The target is a PH domain-containing protein from Flavobacterium, and the sequence used here may represent only one of its domains. The site is a largely helical surface on which isoleucines and a leucine lie among charged side chains, most of them acidic.

Target sequence: MKKSTYLYSFIMEYDDGSYISQVEATNEREAMISWLENLDITTIDNFSLNDKIRLIEENFIEENPILISGCKNIWCFGLRIKKNKALALVNMIKTLK

The binder is a nanobody, numbered sequentially along its chain and not by an antibody scheme.

Starting sequence: QVQLQESGGGLVQPGGSLRLSCAASGSISSIRVLGWYRQDPGKGRELVALIFRGGNIDYAGSVKGRFTISRDNAKNTVYLEMSSLKPEDTAVYYCNALDYYYGERPENFWGQGTQVTVSS

In silico complex, binder last:
């Protein structure tokens, strides 16, 4: 059975930076997983490869993303990348292809 | 549920090359992350390279440009091609499989390690 894919856009605000990227996925959970797996951390200050694998091992997808009140197809979630930095705030938007 | 066995370690001169292999007891095609770590005695394991099921690859900065991770799903084998080796690369190298799925705890599987020694 062929499942439809959607384009998801991610905007991460972290450590005074803003980072935008996109993935295709069948749903919001797979979009979050695919986004982190494909995220190019070499362009992000204070985000190491060890941080990336730790977030995966800590099962970062365990909590549902929060649908933004008053919006359609916009969610947010947080990532604790470094304990001594502010929580990274990520907006996920399902966009038209 | 997967057992991993590394091979291909050995003694090599600085500037030399080695290829490490990691044979899996079962299919690796569905495993979400395969990787190589290394460890000096008395220190924690250091991440070297990751290859994701979707094809994305990440390297530690200290090995980028010198090491190449790859996988052969038909042979259930993960490789680490190491070139331009330095004394600092001396370590026990471990193969790792990390699998995760929504609603289940992530699972790590480790090999027993293979020694790489780069001597001047």
């Amino acid at each position: 059975m062929k499942k439809s894919t959607y384009l998801y856009s991610f905007i991460m605000e972290y450590d005074d930076g803003s980072y935008i990227s996109q993935v295709e996925a069948t749903n919001e959970r797979e979009a979050m997983i695919s986004w982190l797996e494909n995220l190019d951390i070499t362009t992000i200050d204070n985000f190491s490869l060890n941080d990336k694998i730790r977030l995966i091992e800590e099962n970062f997808i365990e909590e549902n993303p929060i649908l933004i009140s008053g919006c359609k197809n916009i969610w947010c979630f947080g990532l604790r990348i470094k304990k001594n930095k502010a929580l990274a705030l990520v907006n996920m938007i399902k966009t038209l292809k | 549920q997967v057992q991993l066995q590394e091979s291909g370690g050995g003694l090599v001169q600085p500037g030399g090359s080695l290829r490490l292999s990691c044979a899996a007891s079962g299919s690796i095609s569905s495993i979400r992350v395969l990787g190589w770590y290394r460890q000096d005695p008395g220190k924690g394991r250091e991440l070297v390279a990751l290859i994701f099921r979707g094809g994305n690859i990440d390297y530690a900065g200290s090995v980028k440009g010198r090491f190449t991770i790859s996988r052969d799903n038909a042979k259930n084998t993960v490789y680490l091609e190491m070139s331009s080796l330095k004394p600092e690369d001396t370590a026990v190298y471990y193969c790792n499989a990390l699998d995760y799925y929504y609603g289940e705890r992530p699972e790590n599987f480790w090999g027993q390690g293979t020694q790489v020694t780069v001597s001047s």

All structures here are modelled, and every effect on binding is a computational judgement of the predicted interface, with nothing measured. At the outset, the binder's CDR2 and framework residue L47 cover the target's L49, K52, I53 and I56, its CDR1 reaches the target's E30 and E37, and its CDR3 extends towards the target's R29, E57 and I61. Mutations are always in the binder, and each variant is compared with the baseline, the best design up to that point.

The first variant, L34V, shortens a CDR1 leucine that has no consistent contact with the target. In comparison to the baseline, it shows essentially no change in predicted affinity. Valine makes no lasting contact either, which probably explains the indifference, and the leucine stays.

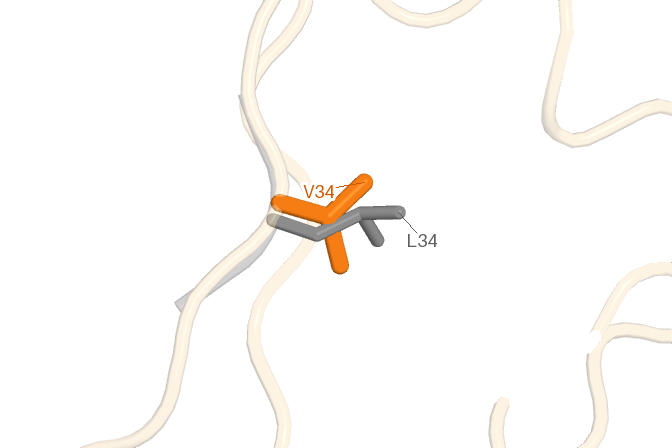
The binder's L34V, with no target residue near enough to draw; close-ups show the old side chain in gray, the new in orange and target residues in blue. Throughout, dashed lines are the polar contacts of just the one model drawn; the description keeps to bonds found in a majority of the models.

P106K replaces a CDR3 proline that rests against the target's E57 and N59. What it produces is weaker predicted binding, and it is not kept. The lysine lies against E57 and hydrogen bonds to its backbone, but the binder's L50 loses the target's L49, and its L98 loses the target's I53. These hydrophobic losses may outweigh the new bond.

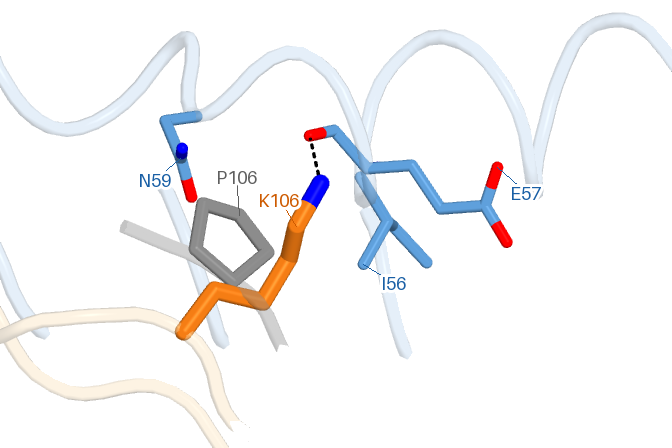
The binder's P106K beside the target's I56, E57 and N59.

F52D puts an aspartate in place of the CDR2 phenylalanine that sits against the target's E37, K52 and I56. The mutation greatly weakens predicted binding and is rejected. The variant cannot be placed reliably on the target, so its contacts are unknown. Plausibly, a small acid cannot cover the surface that the ring did and is repelled by E37.

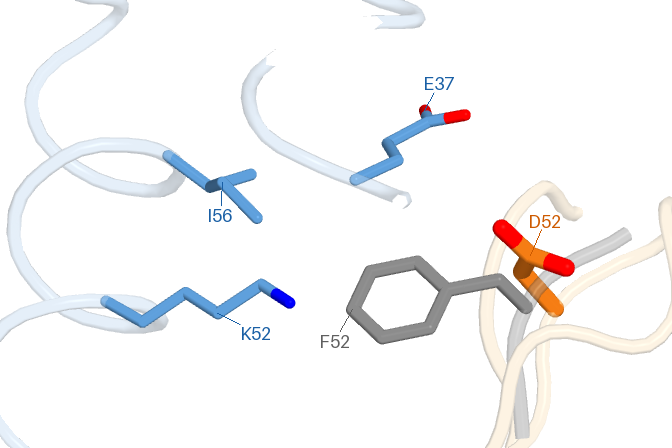
The binder's F52D, laid onto the earlier design's pose, with the target's E37, K52 and I56.

Y59W+L98I+Y102L alters a CDR2 tyrosine that grazes the target's L49, a CDR3 leucine against its I53 and E57, and a CDR3 tyrosine that hydrogen bonds to its R29 and touches I61. Following these mutations, the complex is predicted to be less stable, and none is retained. The binder's W59 remains peripheral, I98 gives up the target's E57, and L102 meets its R29, I33 and I61 without the hydrogen bond. New contacts elsewhere apparently fail to compensate, though no single mutation can be blamed.

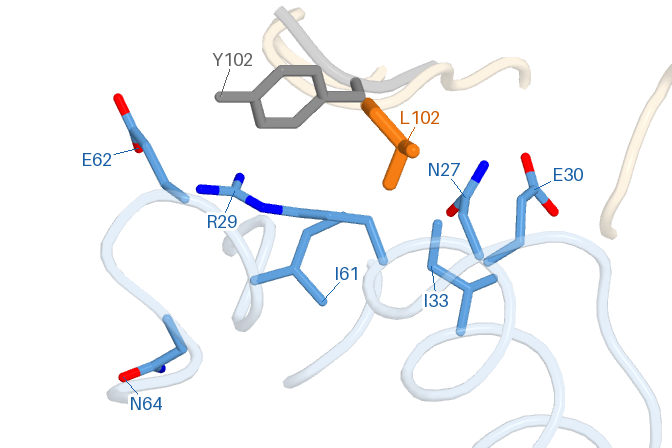
The binder's Y102L among target residues including R29, I33 and I61.

In R53S+N56R+Y101G, the binder's R53 and Y101 have no persistent contacts to give up, whereas its N56, in CDR2, touches the target's N38 and hydrogen bonds to the backbone of E37. The combination seems to help predicted binding and becomes the baseline. The binder's S53 stays clear of the target and G101 only brushes the target's I61, while R56 keeps N38 and forms a salt bridge with D40, despite approaching the positive K52. That bridge is an attractive explanation, but this variant does not isolate it.

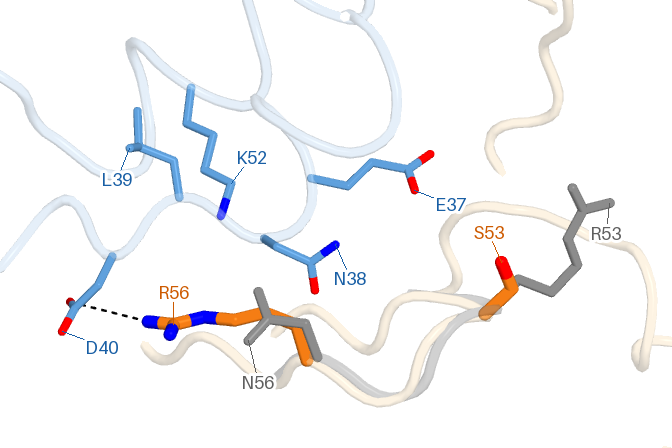
The binder's N56R and R53S, with the target's E37, N38, L39, D40 and K52.

R56N+Y102Q reverts the arginine paired with the target's D40 and replaces a tyrosine that now leans on the target's R29. The prediction is that this is probably a worse binder, so the baseline stands. Asparagine recovers its bond to the target's E37 backbone but loses D40, and glutamine finds no regular partner. The binder's Y100 and P106 also lose contacts, although R32 and L98 gain some. The missing D40 bridge is one likely contributor.

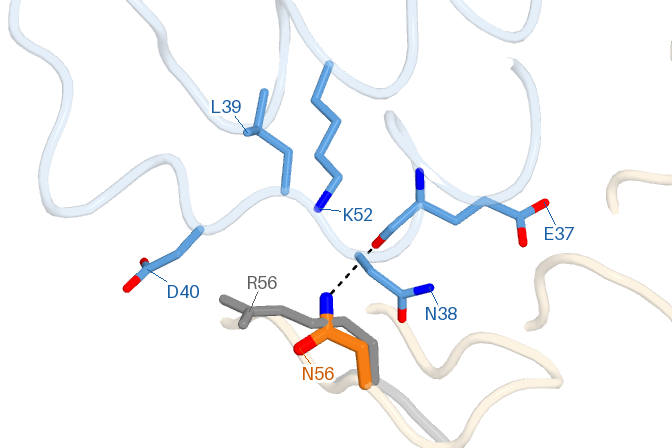
The binder's R56N near the target's E37, N38, D40 and K52.

Y100G removes a CDR3 side chain that hydrogen bonds to the target's E37 and lies against I56. In comparison to the baseline, the binder shows about the same predicted affinity, and the mutation is not adopted. Glycine has no sustained contact, but the binder's E104 gains a backbone hydrogen bond to the target's N59. A more flexible loop may rearrange enough to offset the loss.

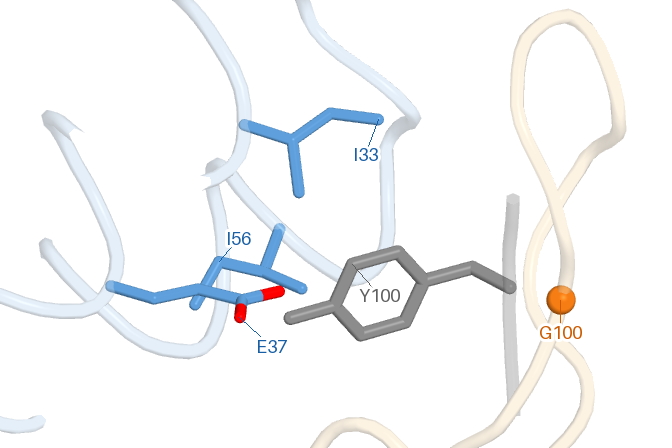
The binder's Y100G with the target's I33, E37 and I56.

F52L exchanges the ring that spans the target's E37, K52 and I56 for a smaller hydrophobic side chain. What it produces is much weaker predicted binding, and phenylalanine stays. Leucine reaches only E37, and the binder's P106 shifts from the target's N59 to I61. Together with F52D, this suggests that the position needs the breadth of the ring, and that hydrophobicity alone is insufficient.

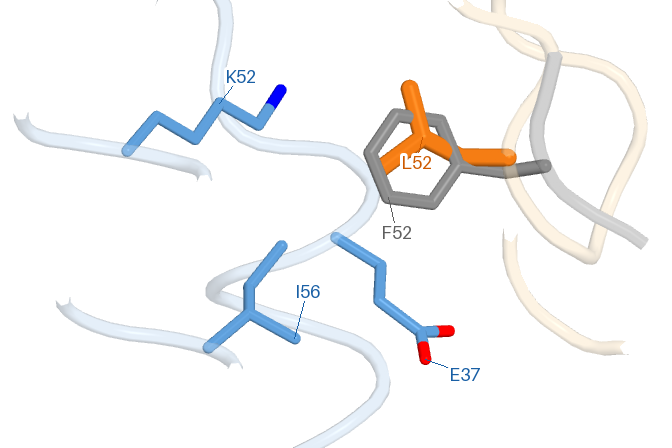
The binder's F52L with the target's E37, K52 and I56.

R105P replaces a CDR3 arginine that only skims the target's N59. It strengthens predicted binding and is carried into the baseline. The proline has no stable contact with the target, so contacts do not explain the gain. Because proline restricts the backbone, it may favor a loop shape suited to the site.

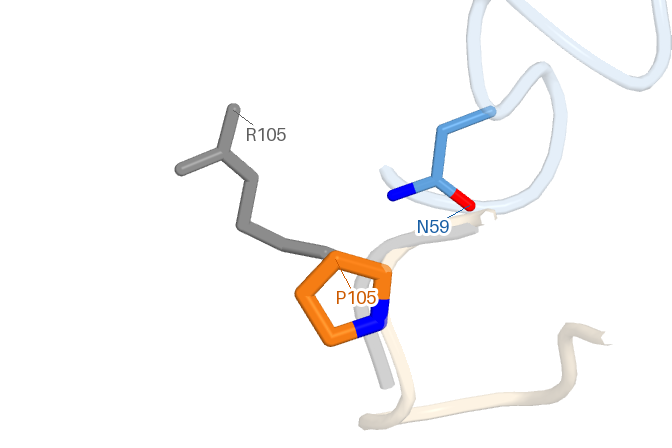
The binder's R105P near the target's N59.

Y100V changes the tyrosine that, in this baseline, hydrogen bonds to the target's E37 and presses against both E37 and I56. Following the mutation, the complex is predicted to be far less stable, and it is discarded. Valine scarcely reaches I56, and the binder's P106 loses the target's N59, although its V33 gains the target's I53. Lost tyrosine contacts cannot be the whole explanation, since glycine was tolerated. Branched valine, or the newly added P105, may prevent the loop from adapting.

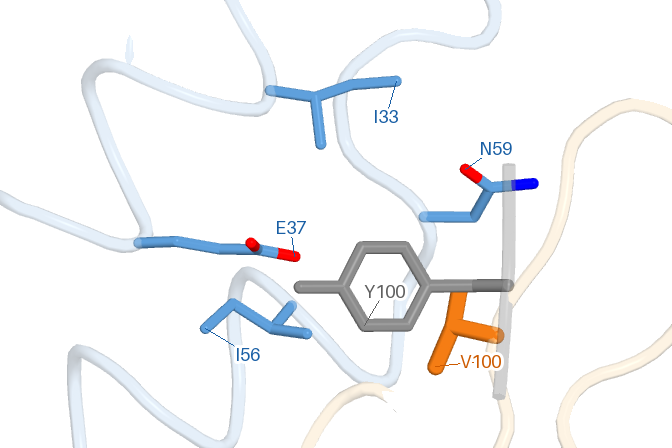
The binder's Y100V with the target's I33, E37, I56 and N59.

R32Y+L98I replaces the CDR1 arginine that forms a salt bridge with the target's E37, along with the leucine against its I53 and E57. The pair seems to hurt predicted binding and is dropped. Isoleucine keeps both of the leucine's partners, whereas tyrosine makes only glancing contact with E37. The lost charge pair is the likelier cause, although L98I also appeared in an earlier variant with lower predicted affinity.

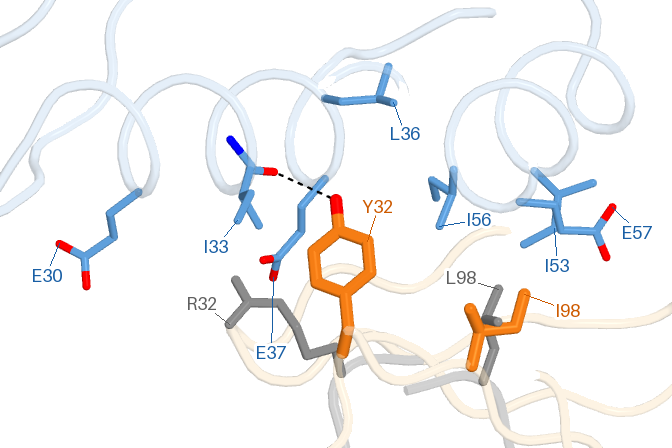
The binder's R32Y and L98I among target residues including E30, E37, I53 and E57.

R32M+Y100W+Y102E changes the arginine and tyrosine that bond to the target's E37, together with the tyrosine beside its R29. By prediction, this is probably a far worse binder, and it is set aside. No trustworthy binding arrangement emerges. Removing a positive charge and adding a negative one may suit this acidic surface poorly, as may the loss of the tyrosine hydroxyl near E37, but these effects cannot be separated.

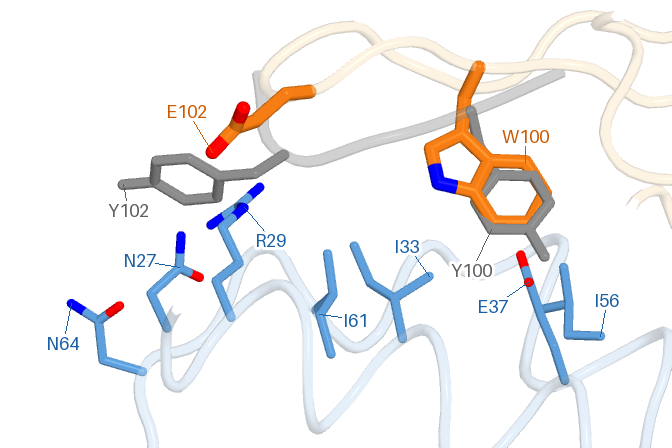
The binder's Y100W and Y102E with target residues including R29, I33, E37 and I61.

Y102N substitutes a small polar residue for the tyrosine resting on the target's R29. In comparison to the baseline, predicted affinity is roughly unchanged, and the tyrosine is retained. Asparagine merely brushes the target's E62. The contact with R29 therefore seems dispensable, which cautions against blaming this position for the earlier combined losses.

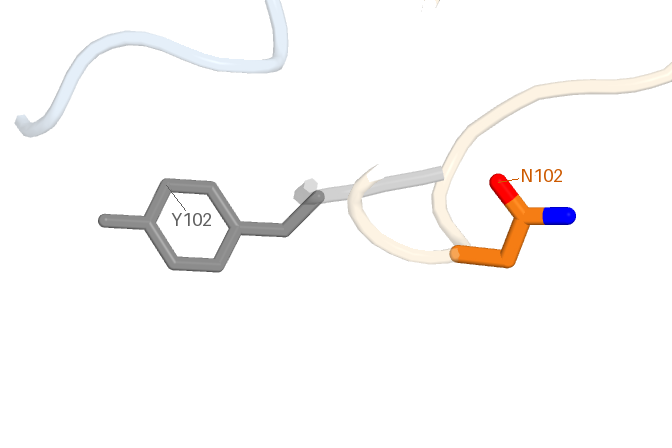
The binder's Y102N, with the old binder laid onto the new pose and no target residue close enough to draw.

L50V+P106K shortens the CDR2 leucine on the target's L49 and I53 and again replaces the proline against its E57 and N59. What the pair produces is tighter predicted binding, and it becomes the baseline. Valine keeps both hydrophobic partners, while lysine lies along E57 and hydrogen bonds to the backbone of E58. The binder's L47 gains the target's N50 and its Y100 gains I61, though its L98 loses I53. Since P106K alone was unfavorable in the starting design, its effect may depend on V50 or on intervening mutations such as the adjacent P105. Neither mutation can take sole credit.

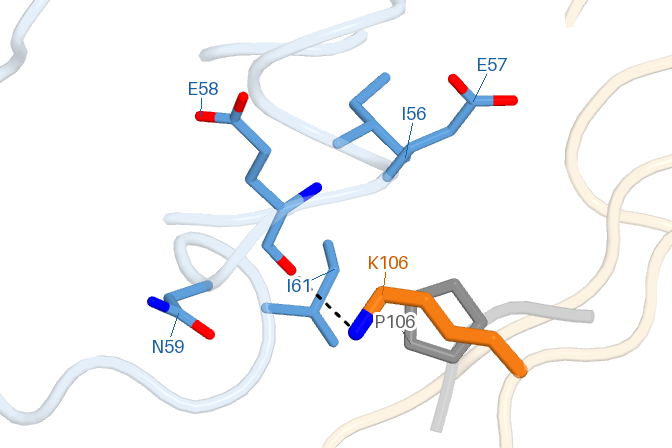
The binder's P106K with target residues including E57, E58 and N59.

Y100F+G101E+Y102G rewrites a stretch of CDR3 in which Y100 bonds to the target's E37 and touches I56 and I61, G101 grazes its I61 and E62, and Y102 meets its R29 and E62. The combination sharply weakens predicted binding and is not carried forward. Phenylalanine, lacking the hydroxyl, keeps only I56, and the other new residues make no lasting contact. The binder's G103 and K106 also lose their hydrogen bonds to the target's E62 and E58. Despite some new contacts, the loop appears displaced, perhaps partly because a glutamate now lies near an acidic patch.

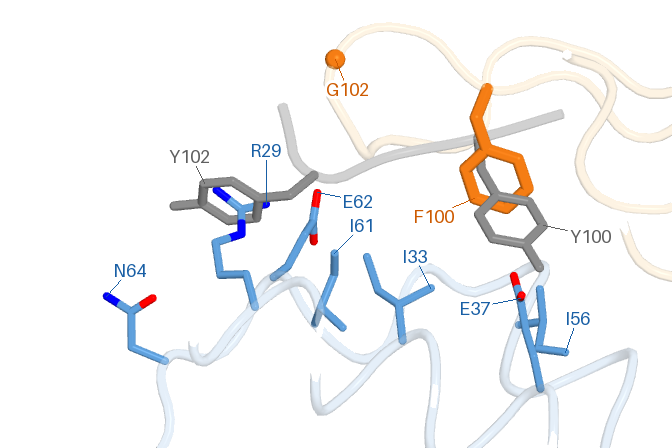
The binder's Y100F and Y102G with target residues including R29, E37, I56, I61 and E62.

R56I replaces the arginine that touches the target's N38, pairs with D40 and lies close to K52. Following this mutation, the modelled complex is less stable, so arginine stays. The isoleucine retains only N38. As a lone change, it supports the inference that the D40 salt bridge is worth more than any repulsion from K52 costs.

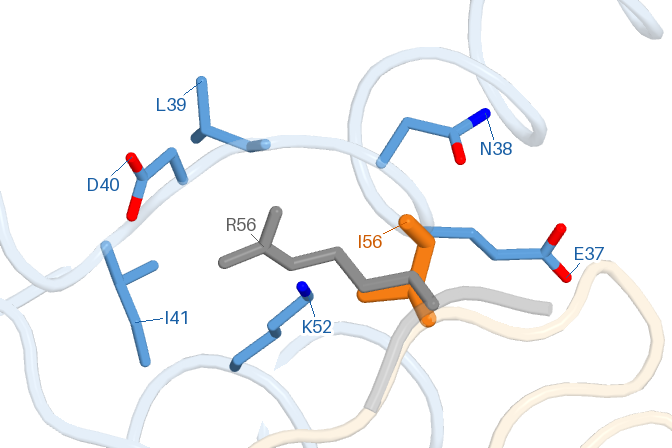
The binder's R56I with target residues including N38, D40 and K52.

F52L+D58G+Y102F alters the ring over the target's E37, K52 and I56, the CDR2 aspartate that touches its L49 and pairs with K52, and the tyrosine against its R29 and E62. The set seems to hurt predicted binding severely and is rejected. The binder has no dependable placement on the target. F52L was very unfavorable alone and could account for this, so the cost of losing the binder's D58 remains unknown.

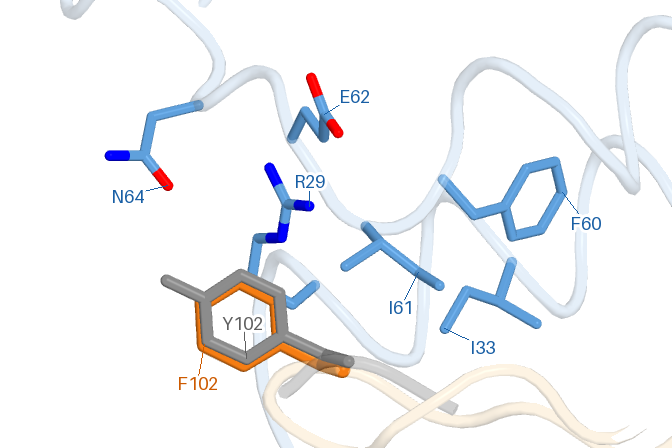
The binder's Y102F with target residues including R29, I33, I61 and E62.

The best design overall carries L50V+R53S+N56R+Y101G+R105P+P106K. It is predicted to bind far better than the starting nanobody, and its interface is modelled with confidence.

Final sequence: QVQLQESGGGLVQPGGSLRLSCAASGSISSIRVLGWYRQDPGKGRELVAVIFSGGRIDYAGSVKGRFTISRDNAKNTVYLEMSSLKPEDTAVYYCNALDYGYGEPKENFWGQGTQVTVSS

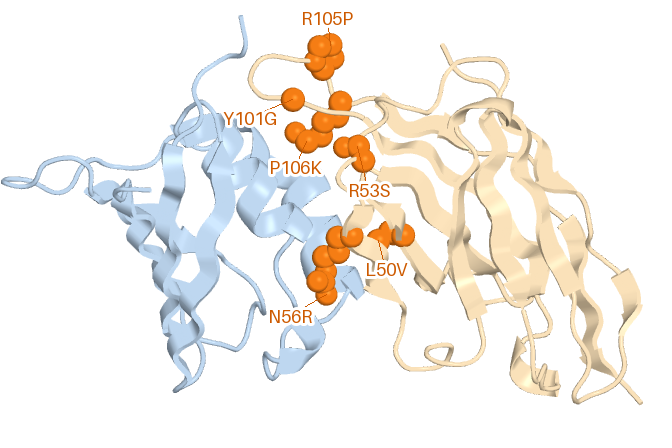
The whole final complex, with the target in pale blue, the binder in pale orange and side chains that differ from the start as orange spheres.

For this target, the predictions favor a broad aromatic ring at binder position 52, spanning the target's E37, K52 and I56, and an arginine at binder position 56 to reach its D40. Less directly, they support keeping the binder's R32 paired with the target's E37. The binder's L47 and V50 provide hydrophobic cover for the target's L49 and I53, and its D58 pairs with the target's K52, although none of these is tested alone.

In CDR3, the predictions favor proline at 105, lysine at 106 in the company of P105 and V50, and tyrosine at 100 for the target's E37, even though glycine there was tolerated before P105 arrived. Binder positions 34 and 102 appear more forgiving. The changes to avoid are a smaller or acidic residue at binder position 52, valine at 100, loss of the positive charge at 56 and probably at 32, and combinations that add acid to CDR3 while removing its tyrosines.